The target is a DUF2007 domain-containing protein from Christensenella, and the sequence used here may be just one domain of it. The site combines a strand near the N-terminus, the loop and helix start that follow it, and a helix at the C-terminal end. The binder is a 120-residue nanobody, numbered sequentially along its chain rather than by an antibody scheme. All structures and binding effects below are computed, and none has been measured.

Target sequence: MIPCRRQEILKTPSVQKFSEVKNFLASKQILCDYSIDYRCHTGKCGEMRHLYVRDADYTRACEALRVILGAG

Starting nanobody: QVQLQESGGGLVQAGGSLRLSCAASGSISSIFLMGWYRQAPGKQRELVAHSVTGYPPNYADSVKGRFTISRDNAKNTVYLQMNSLKPEDTAVYYCNAIIRDSRGVLTEYWGQGTQVTVSS

Backbone model:
Amino acid sequence: MIPCRRQEILKTPSVQKFSEVKNFLASKQILCDYSIDYRCHTGKCGEMRHLYVRDADYTRACEALRVILGAG
Amino acid sequence: QVQLQESGGGLVQAGGSLRLSCAASGSISSIFLMGWYRQAPGKQRELVAHSVTGYPPNYADSVKGRFTISRDNAKNTVYLQMNSLKPEDTAVYYCNAIIRDSRGVLTEYWGQGTQVTVSS
């Protein structure tokens, strides 16, 4: 039996964009998971937020991303 | 990774025109969108225009009819033609891109910004 896997769909340094997308996916009943990657490059430090969905939700999540990111 | 490089900003008199360019370079599989945001001192960053692959462009109401976004897909470059500039258009303009990698992951990138100053 293959264990349930998750799929990364978005990486963003923007807290605002991350929250907007995550909230929109939640409104479509798409379960989200996330991680935060902390990186310093050339003396500048920042956070990169990674958003994941389950494989079964990937296609729905991609369509939702087109709506929230493209249509405004 | 992907780097965004803006150019074309500067000082211009009201009623004048500027053309901004933003070239994306690096490991680019496909572009989901490219666009422009701006941030004036003391204000939040706001959307100016989006060019979403496969869709008509989208503009903020405050710039409709004055600004035109276009892309050169062969060069992975987006342009913003700014006409009839007003002092309220004064801001740092940021290039924004969301790029799909070979695994289908969307990654959002930002340029460093280019200053546009419109004098009366």

In the starting model, the nanobody's CDR3 runs alongside the target strand, with backbone hydrogen bonds from L106 to target I9 and K11, and from E108 to K11. Binder F32, V52 and I98 rest against the target's C-terminal helix around R66, L69 and G70. Each variant is compared with the parent, meaning the best design so far, which at first is this one.

Y55->L/L106->V scores far below the parent. Y55 in CDR2 only grazes target R66, while L106 in CDR3 pairs with the strand and sets its side chain against target L65. The variant has no reliable binding pose. Valine may be too short to reach the helix, though either change could be responsible.

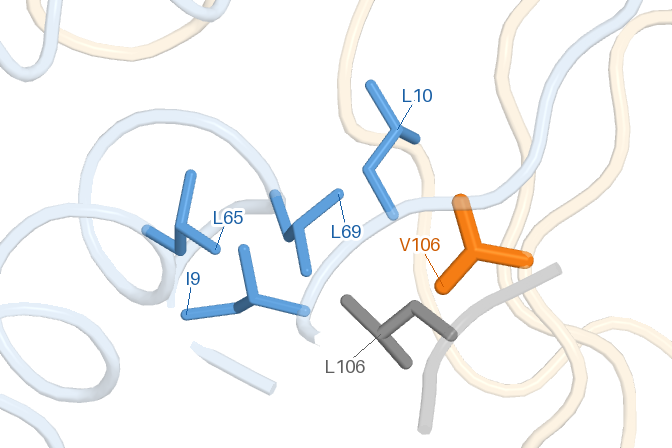
L106->V near target I9, L10, L65 and L69, with the old side chain in gray, the new one in orange and target residues in blue. Here and below, any dashes link polar atoms that lie close in one sampled model; the discussion ignores those that don't recur across predictions.

F32->I/E108->D is predicted to impair binding severely. F32 in CDR1 covers target R66 and L69, and E108 in CDR3 hydrogen-bonds to T12 and forms a salt bridge with K17. With the ring gone and the acid shortened, no convincing complex emerges, and this pair alone cannot say which matters more.

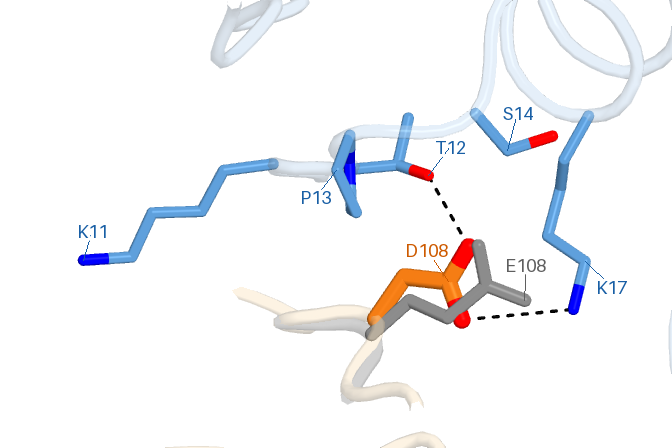
E108->D beside target K11, T12, P13, S14 and K17.

F32->Y on its own is predicted to destabilize the complex strongly. The only addition is a hydroxyl on the ring that lies over target R66 and L69, yet the placement of the nanobody becomes uncertain. The ring's tip probably sits where a polar group has no room or no partner.

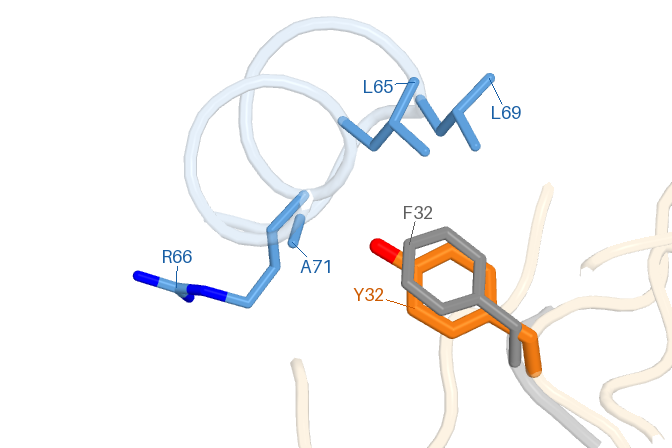
F32->Y among target L65, R66, L69 and A71.

I98->N also scores far below the parent. This CDR3 isoleucine makes a hydrophobic contact with target L69, and the asparagine version finds no dependable pose. An amide is presumably a poor neighbor for leucine, since it gives up hydrogen bonds to water and gets none back.

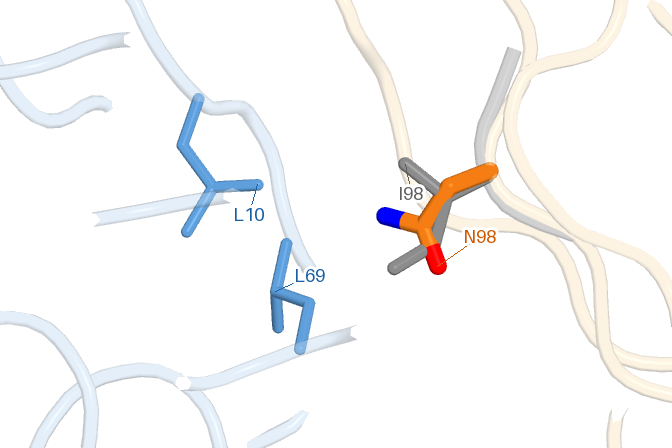
I98->N near target L10 and L69, with the variant laid onto the parent's pose.

I98->V/L106->I is predicted to diminish binding. Both changes stay hydrophobic, but one removes a carbon next to target L69 and the other moves a branch point next to L65. The pose is no longer well defined, which suggests that shape matters as well as greasiness at one or both positions.

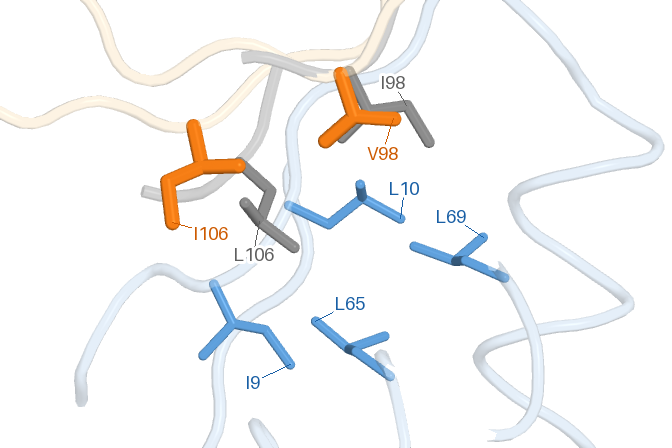
L106->I and I98->V near target I9, L10, L65 and L69, with the variant overlaid on the parent's pose.

N96->H/I98->R scores about level with the parent, which is retained. The nanobody now docks differently. R98 trades the L69 contact for a salt bridge with target E47, and it touches I36 and hydrogen-bonds to that residue's backbone. Position 96 in CDR3, which had no steady contact, just brushes E47 and R49. The tie therefore says little about how arginine would suit the original site.

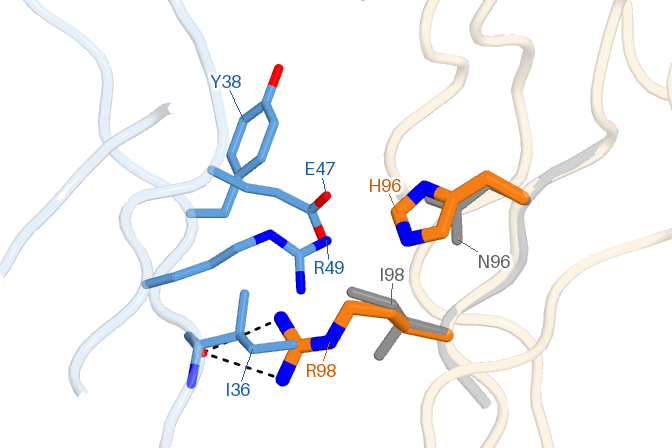
I98->R and N96->H near target I36, Y38, E47 and R49, with the parent laid onto the new pose.

T107->V/E108->D is predicted to improve binding greatly and becomes the parent. V107 in CDR3 lies against target K11 as threonine did, and its nonpolar surface plausibly suits the lysine's hydrocarbon stem. D108 keeps the backbone pairing with K11, the hydrogen bond to T12 and the salt bridge with K17, and adds contact with P13.

Elsewhere, binder N96 gains a hydrogen bond to K17, N58 gains one to the A71 backbone, and framework W110 meets P13, while V105 loses touch with K11. The shorter acid may let the surfaces sit closer, but the credit belongs to the pair. Since aspartate is accepted here, F32->I looks the likelier cause of the earlier F32->I/E108->D result.

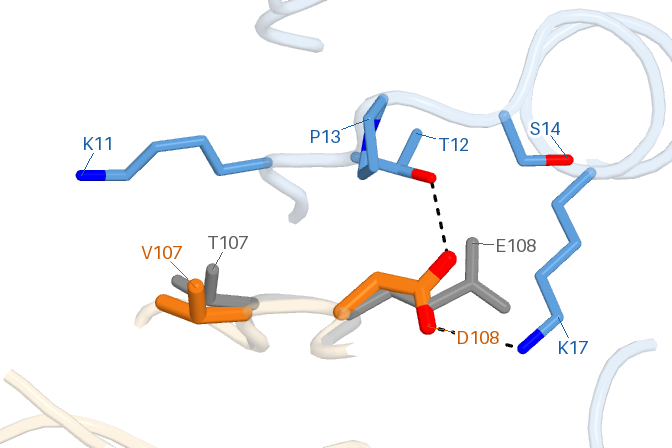
E108->D and T107->V with target K11, T12, P13, S14 and K17.

L33->R/Y55->R scores below this new parent. L33 in CDR1 had been touching target L69, and Y55 was at the fringe of R66. The nanobody shifts to another pose, where R33 pairs with target E47 but sits near the like-charged R49, and R55 lies against C40 and C45. Extra positive charge may be unwelcome around R66 at the original site.

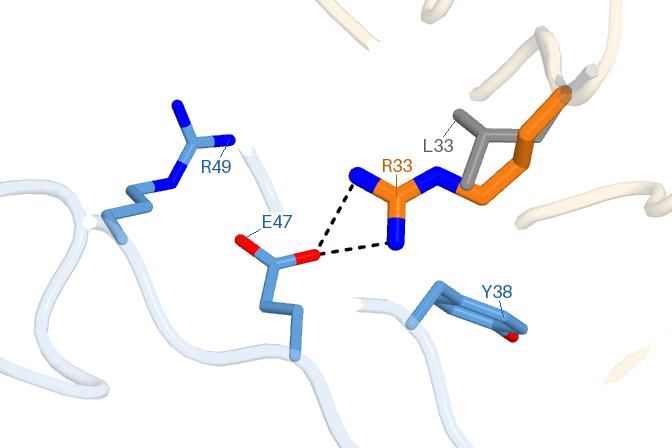
L33->R near target Y38, E47 and R49, with the parent superimposed on the new pose.

V105->P/L106->Q is predicted to impair binding badly. In the parent, V105 of CDR3 contacts target E8 and L10, and L106 contacts L10 and L65. The variant cannot be placed with confidence. Proline could distort the backbone just before the strand pairing, and glutamine brings a polar group to a hydrophobic patch, so both are suspects.

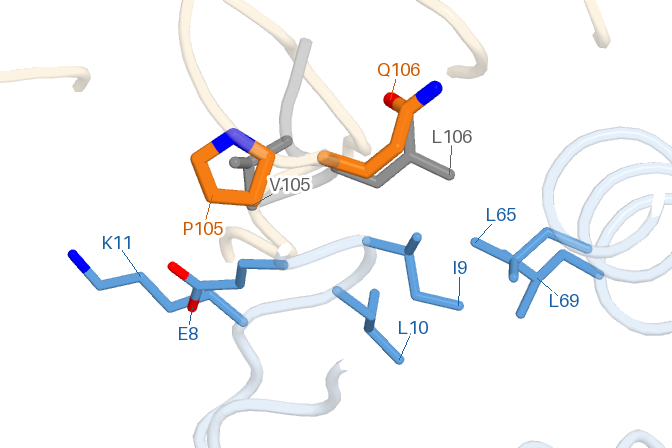
L106->Q and V105->P near target E8, I9, L10, K11, L65 and L69.

V52->A is predicted to stabilize the complex and is carried forward. This CDR2 residue faces target G70 both before and after the change. Glycine has no side chain, so a smaller partner probably lets the whole surface approach the helix. In keeping with that, binder F32 now reaches G70 and Y55 settles against G70 and A71, although the L33 contact with L69 and the N58 hydrogen bond are lost.

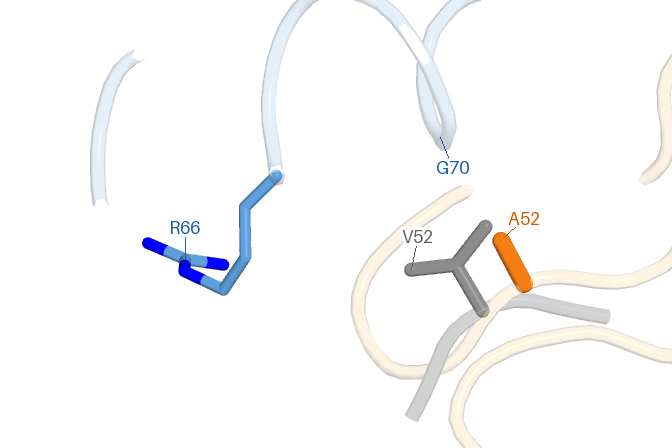
V52->A next to target R66 and G70.

F32->R/A52->F scores far below the parent. It swaps the ring covering target R66, L69 and G70 for a positive charge, and puts a bulky ring where alanine meets G70. No credible pose remains. Repulsion from R66 and crowding at G70 are both plausible, and this variant does not separate them.

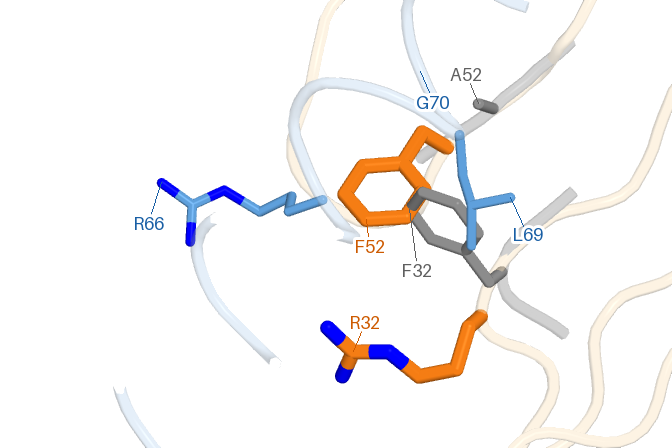
F32->R and A52->F near target R66, L69 and G70.

L106->K is predicted to diminish binding sharply. The leucine's contact with target L65 and its backbone pairing with I9 and K11 disappear as the nanobody moves to a different pose, where the lysine touches I36 and hydrogen-bonds to its backbone. The likely reason is the cost of burying a charge in the hydrophobic spot between strand and helix.

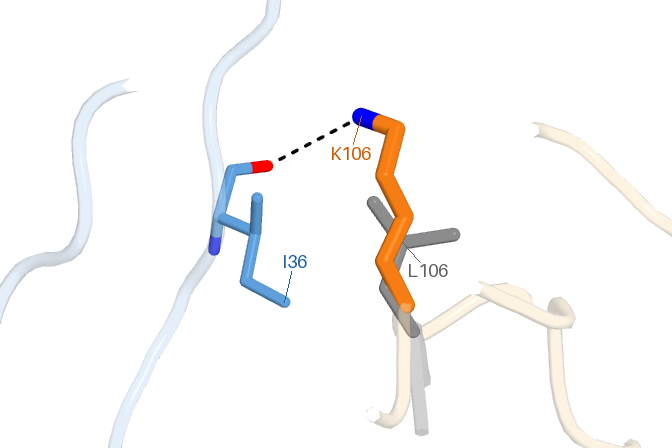
L106->K beside target I36, with the parent laid onto the new pose.

With F32->Y/D108->W, the complex is predicted to be heavily destabilized. The tyrosine already fared poorly alone against the helix, and tryptophan removes the carboxylate that serves target T12 and K17. The model settles on no trustworthy pose, and the tryptophan's own share is unknown.

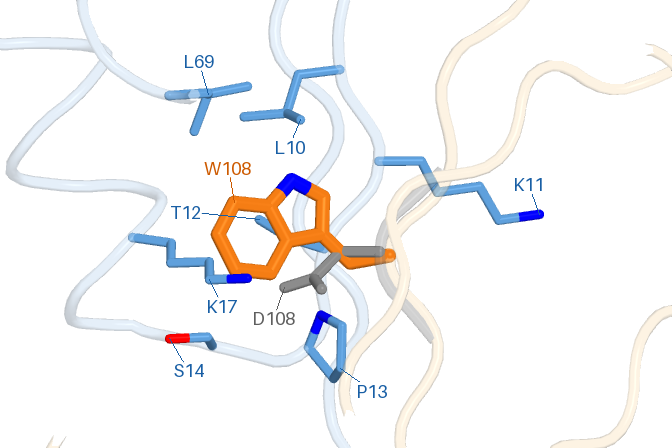
D108->W near target L10, K11, T12, P13, S14, K17 and L69, with the variant placed on the parent's pose.

F32->N/H50->I lands far below the parent too. Asparagine lacks the broad nonpolar face that F32 presents to target R66, L69 and G70, and isoleucine cannot make the hydrogen bond that H50 in CDR2 forms with the G70 backbone. With both holds on the helix altered, the docking becomes unreliable.

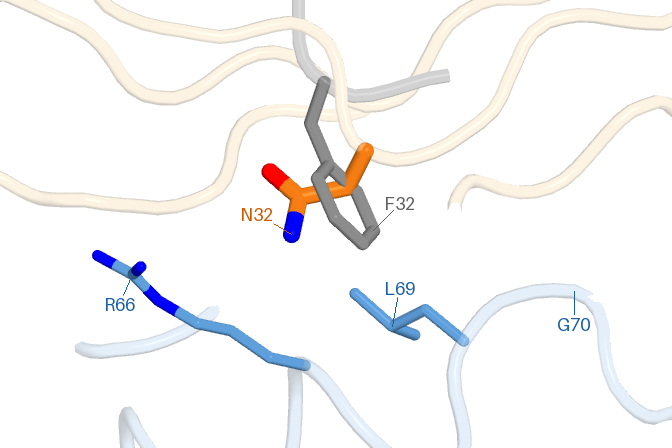
F32->N near target R66, L69 and G70.

D108->V by itself is predicted to impair binding drastically. Valine is close to aspartate in size, but its side chain can neither hydrogen-bond to target T12 nor pair with K17, and no firm pose is found. Since both glutamate and aspartate support the interface, the negative charge appears to be what this position needs.

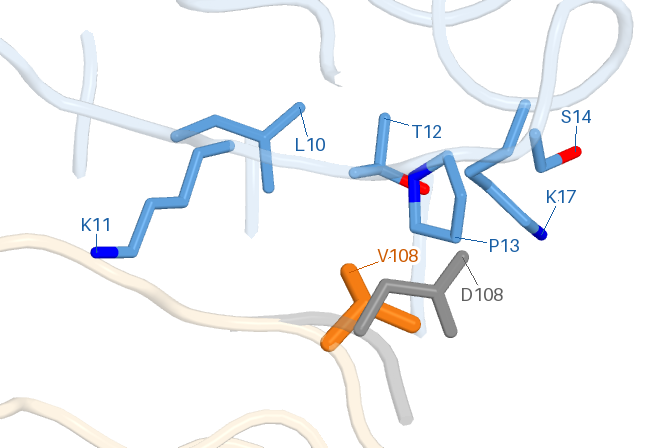
D108->V among target L10, K11, T12, P13, S14 and K17.

Y55->W/D108->Y scores far below the parent. It enlarges the ring resting on target G70 and A71 and again removes the acid facing K17, leaving the pose unresolved. Judging by D108->V, losing the acid could be enough, so little can be concluded about tryptophan at 55.

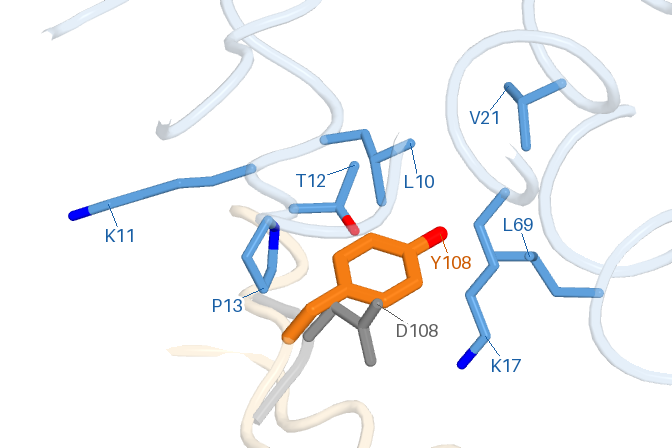
D108->Y near target L10, K11, T12, P13, K17, V21 and L69, with the variant overlaid on the parent's pose.

V105->T/V107->E is predicted to diminish binding greatly. T105 keeps the valine's contacts with target E8 and L10, adds K11, and hydrogen-bonds to the E8 backbone. E107 still lies against K11 and now forms a salt bridge with it. These contacts look favorable and do not explain the drop. Possibly the new polar bonds fail to repay the cost of stripping water from the side chains.

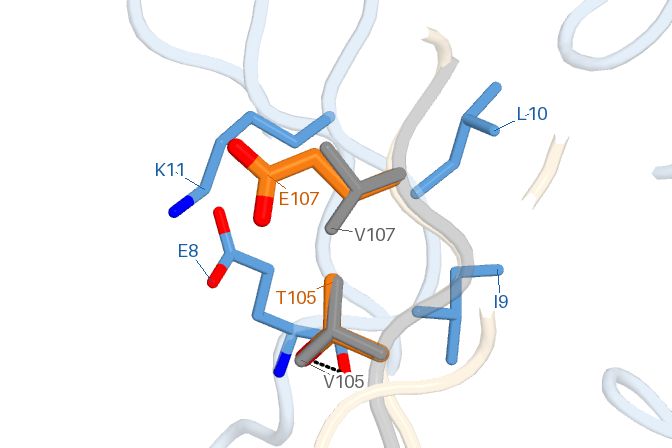
V105->T and V107->E along target E8, I9, L10 and K11.

R103->H/L106->F is predicted to boost binding and replaces the parent. At 103 in CDR3, a salt bridge with target E8 gives way to light contact with Q7 and Y58. F106 keeps the backbone pairing with I9 and K11, and its ring reaches C62 and R66 as well as L65. Binder R100 and the G104 backbone gain hydrogen bonds to target Y58, and Y55 gains one to the R66 backbone. Better filling of the space against the helix is an appealing explanation, but neither change is tested alone.

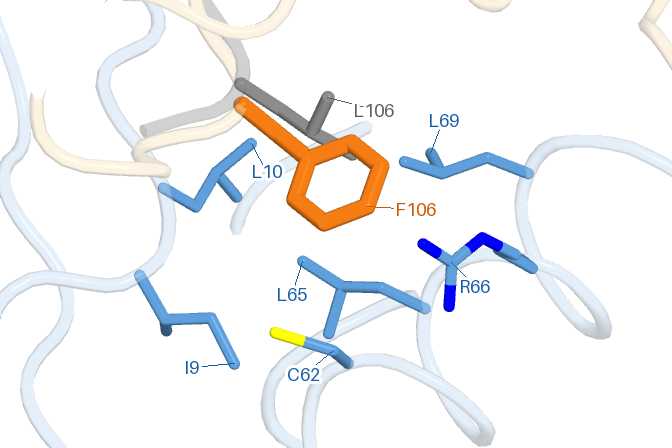
L106->F among target I9, L10, C62, L65, R66 and L69.

That variant is the best overall. It carries V52->A/R103->H/L106->F/T107->V/E108->D, scores far above the starting nanobody, and has a confidently predicted interface.

Final nanobody: QVQLQESGGGLVQAGGSLRLSCAASGSISSIFLMGWYRQAPGKQRELVAHSATGYPPNYADSVKGRFTISRDNAKNTVYLQMNSLKPEDTAVYYCNAIIRDSHGVFVDYWGQGTQVTVSS

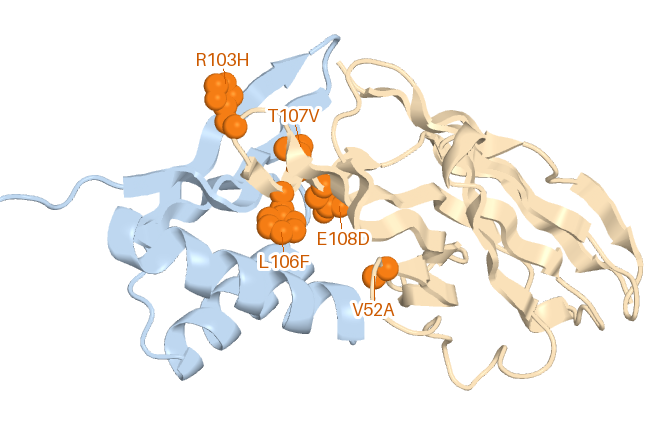
The whole final complex, with the target in pale blue, the binder in pale orange and the side chains that differ from the start as orange spheres.

For this target, the predictions favor a CDR3 that pairs with the strand at I9 and K11 through the backbone of binder positions 106 and 108. Position 106 wants a sizeable hydrophobic side chain aimed at target L65, leucine or, in the best design, phenylalanine. Position 108 wants an acid for target T12 and K17, with aspartate in the best design. Valines at 105 and 107 supply nonpolar contact along the strand.

Against the C-terminal helix, the models favor phenylalanine at binder 32, isoleucine at 98 beside target L69, and a small residue at 52 opposite G70. H50 and Y55 add hydrogen bonds to the helix backbone, though neither is tested in isolation.

The clearest things to avoid are a hydroxyl on the ring at 32, an amide at 98, a positive charge at 106 and loss of the acid at 108. A new salt bridge is no guarantee of better predicted binding either, since the variants that gain one through a changed side chain at best tie with their parent.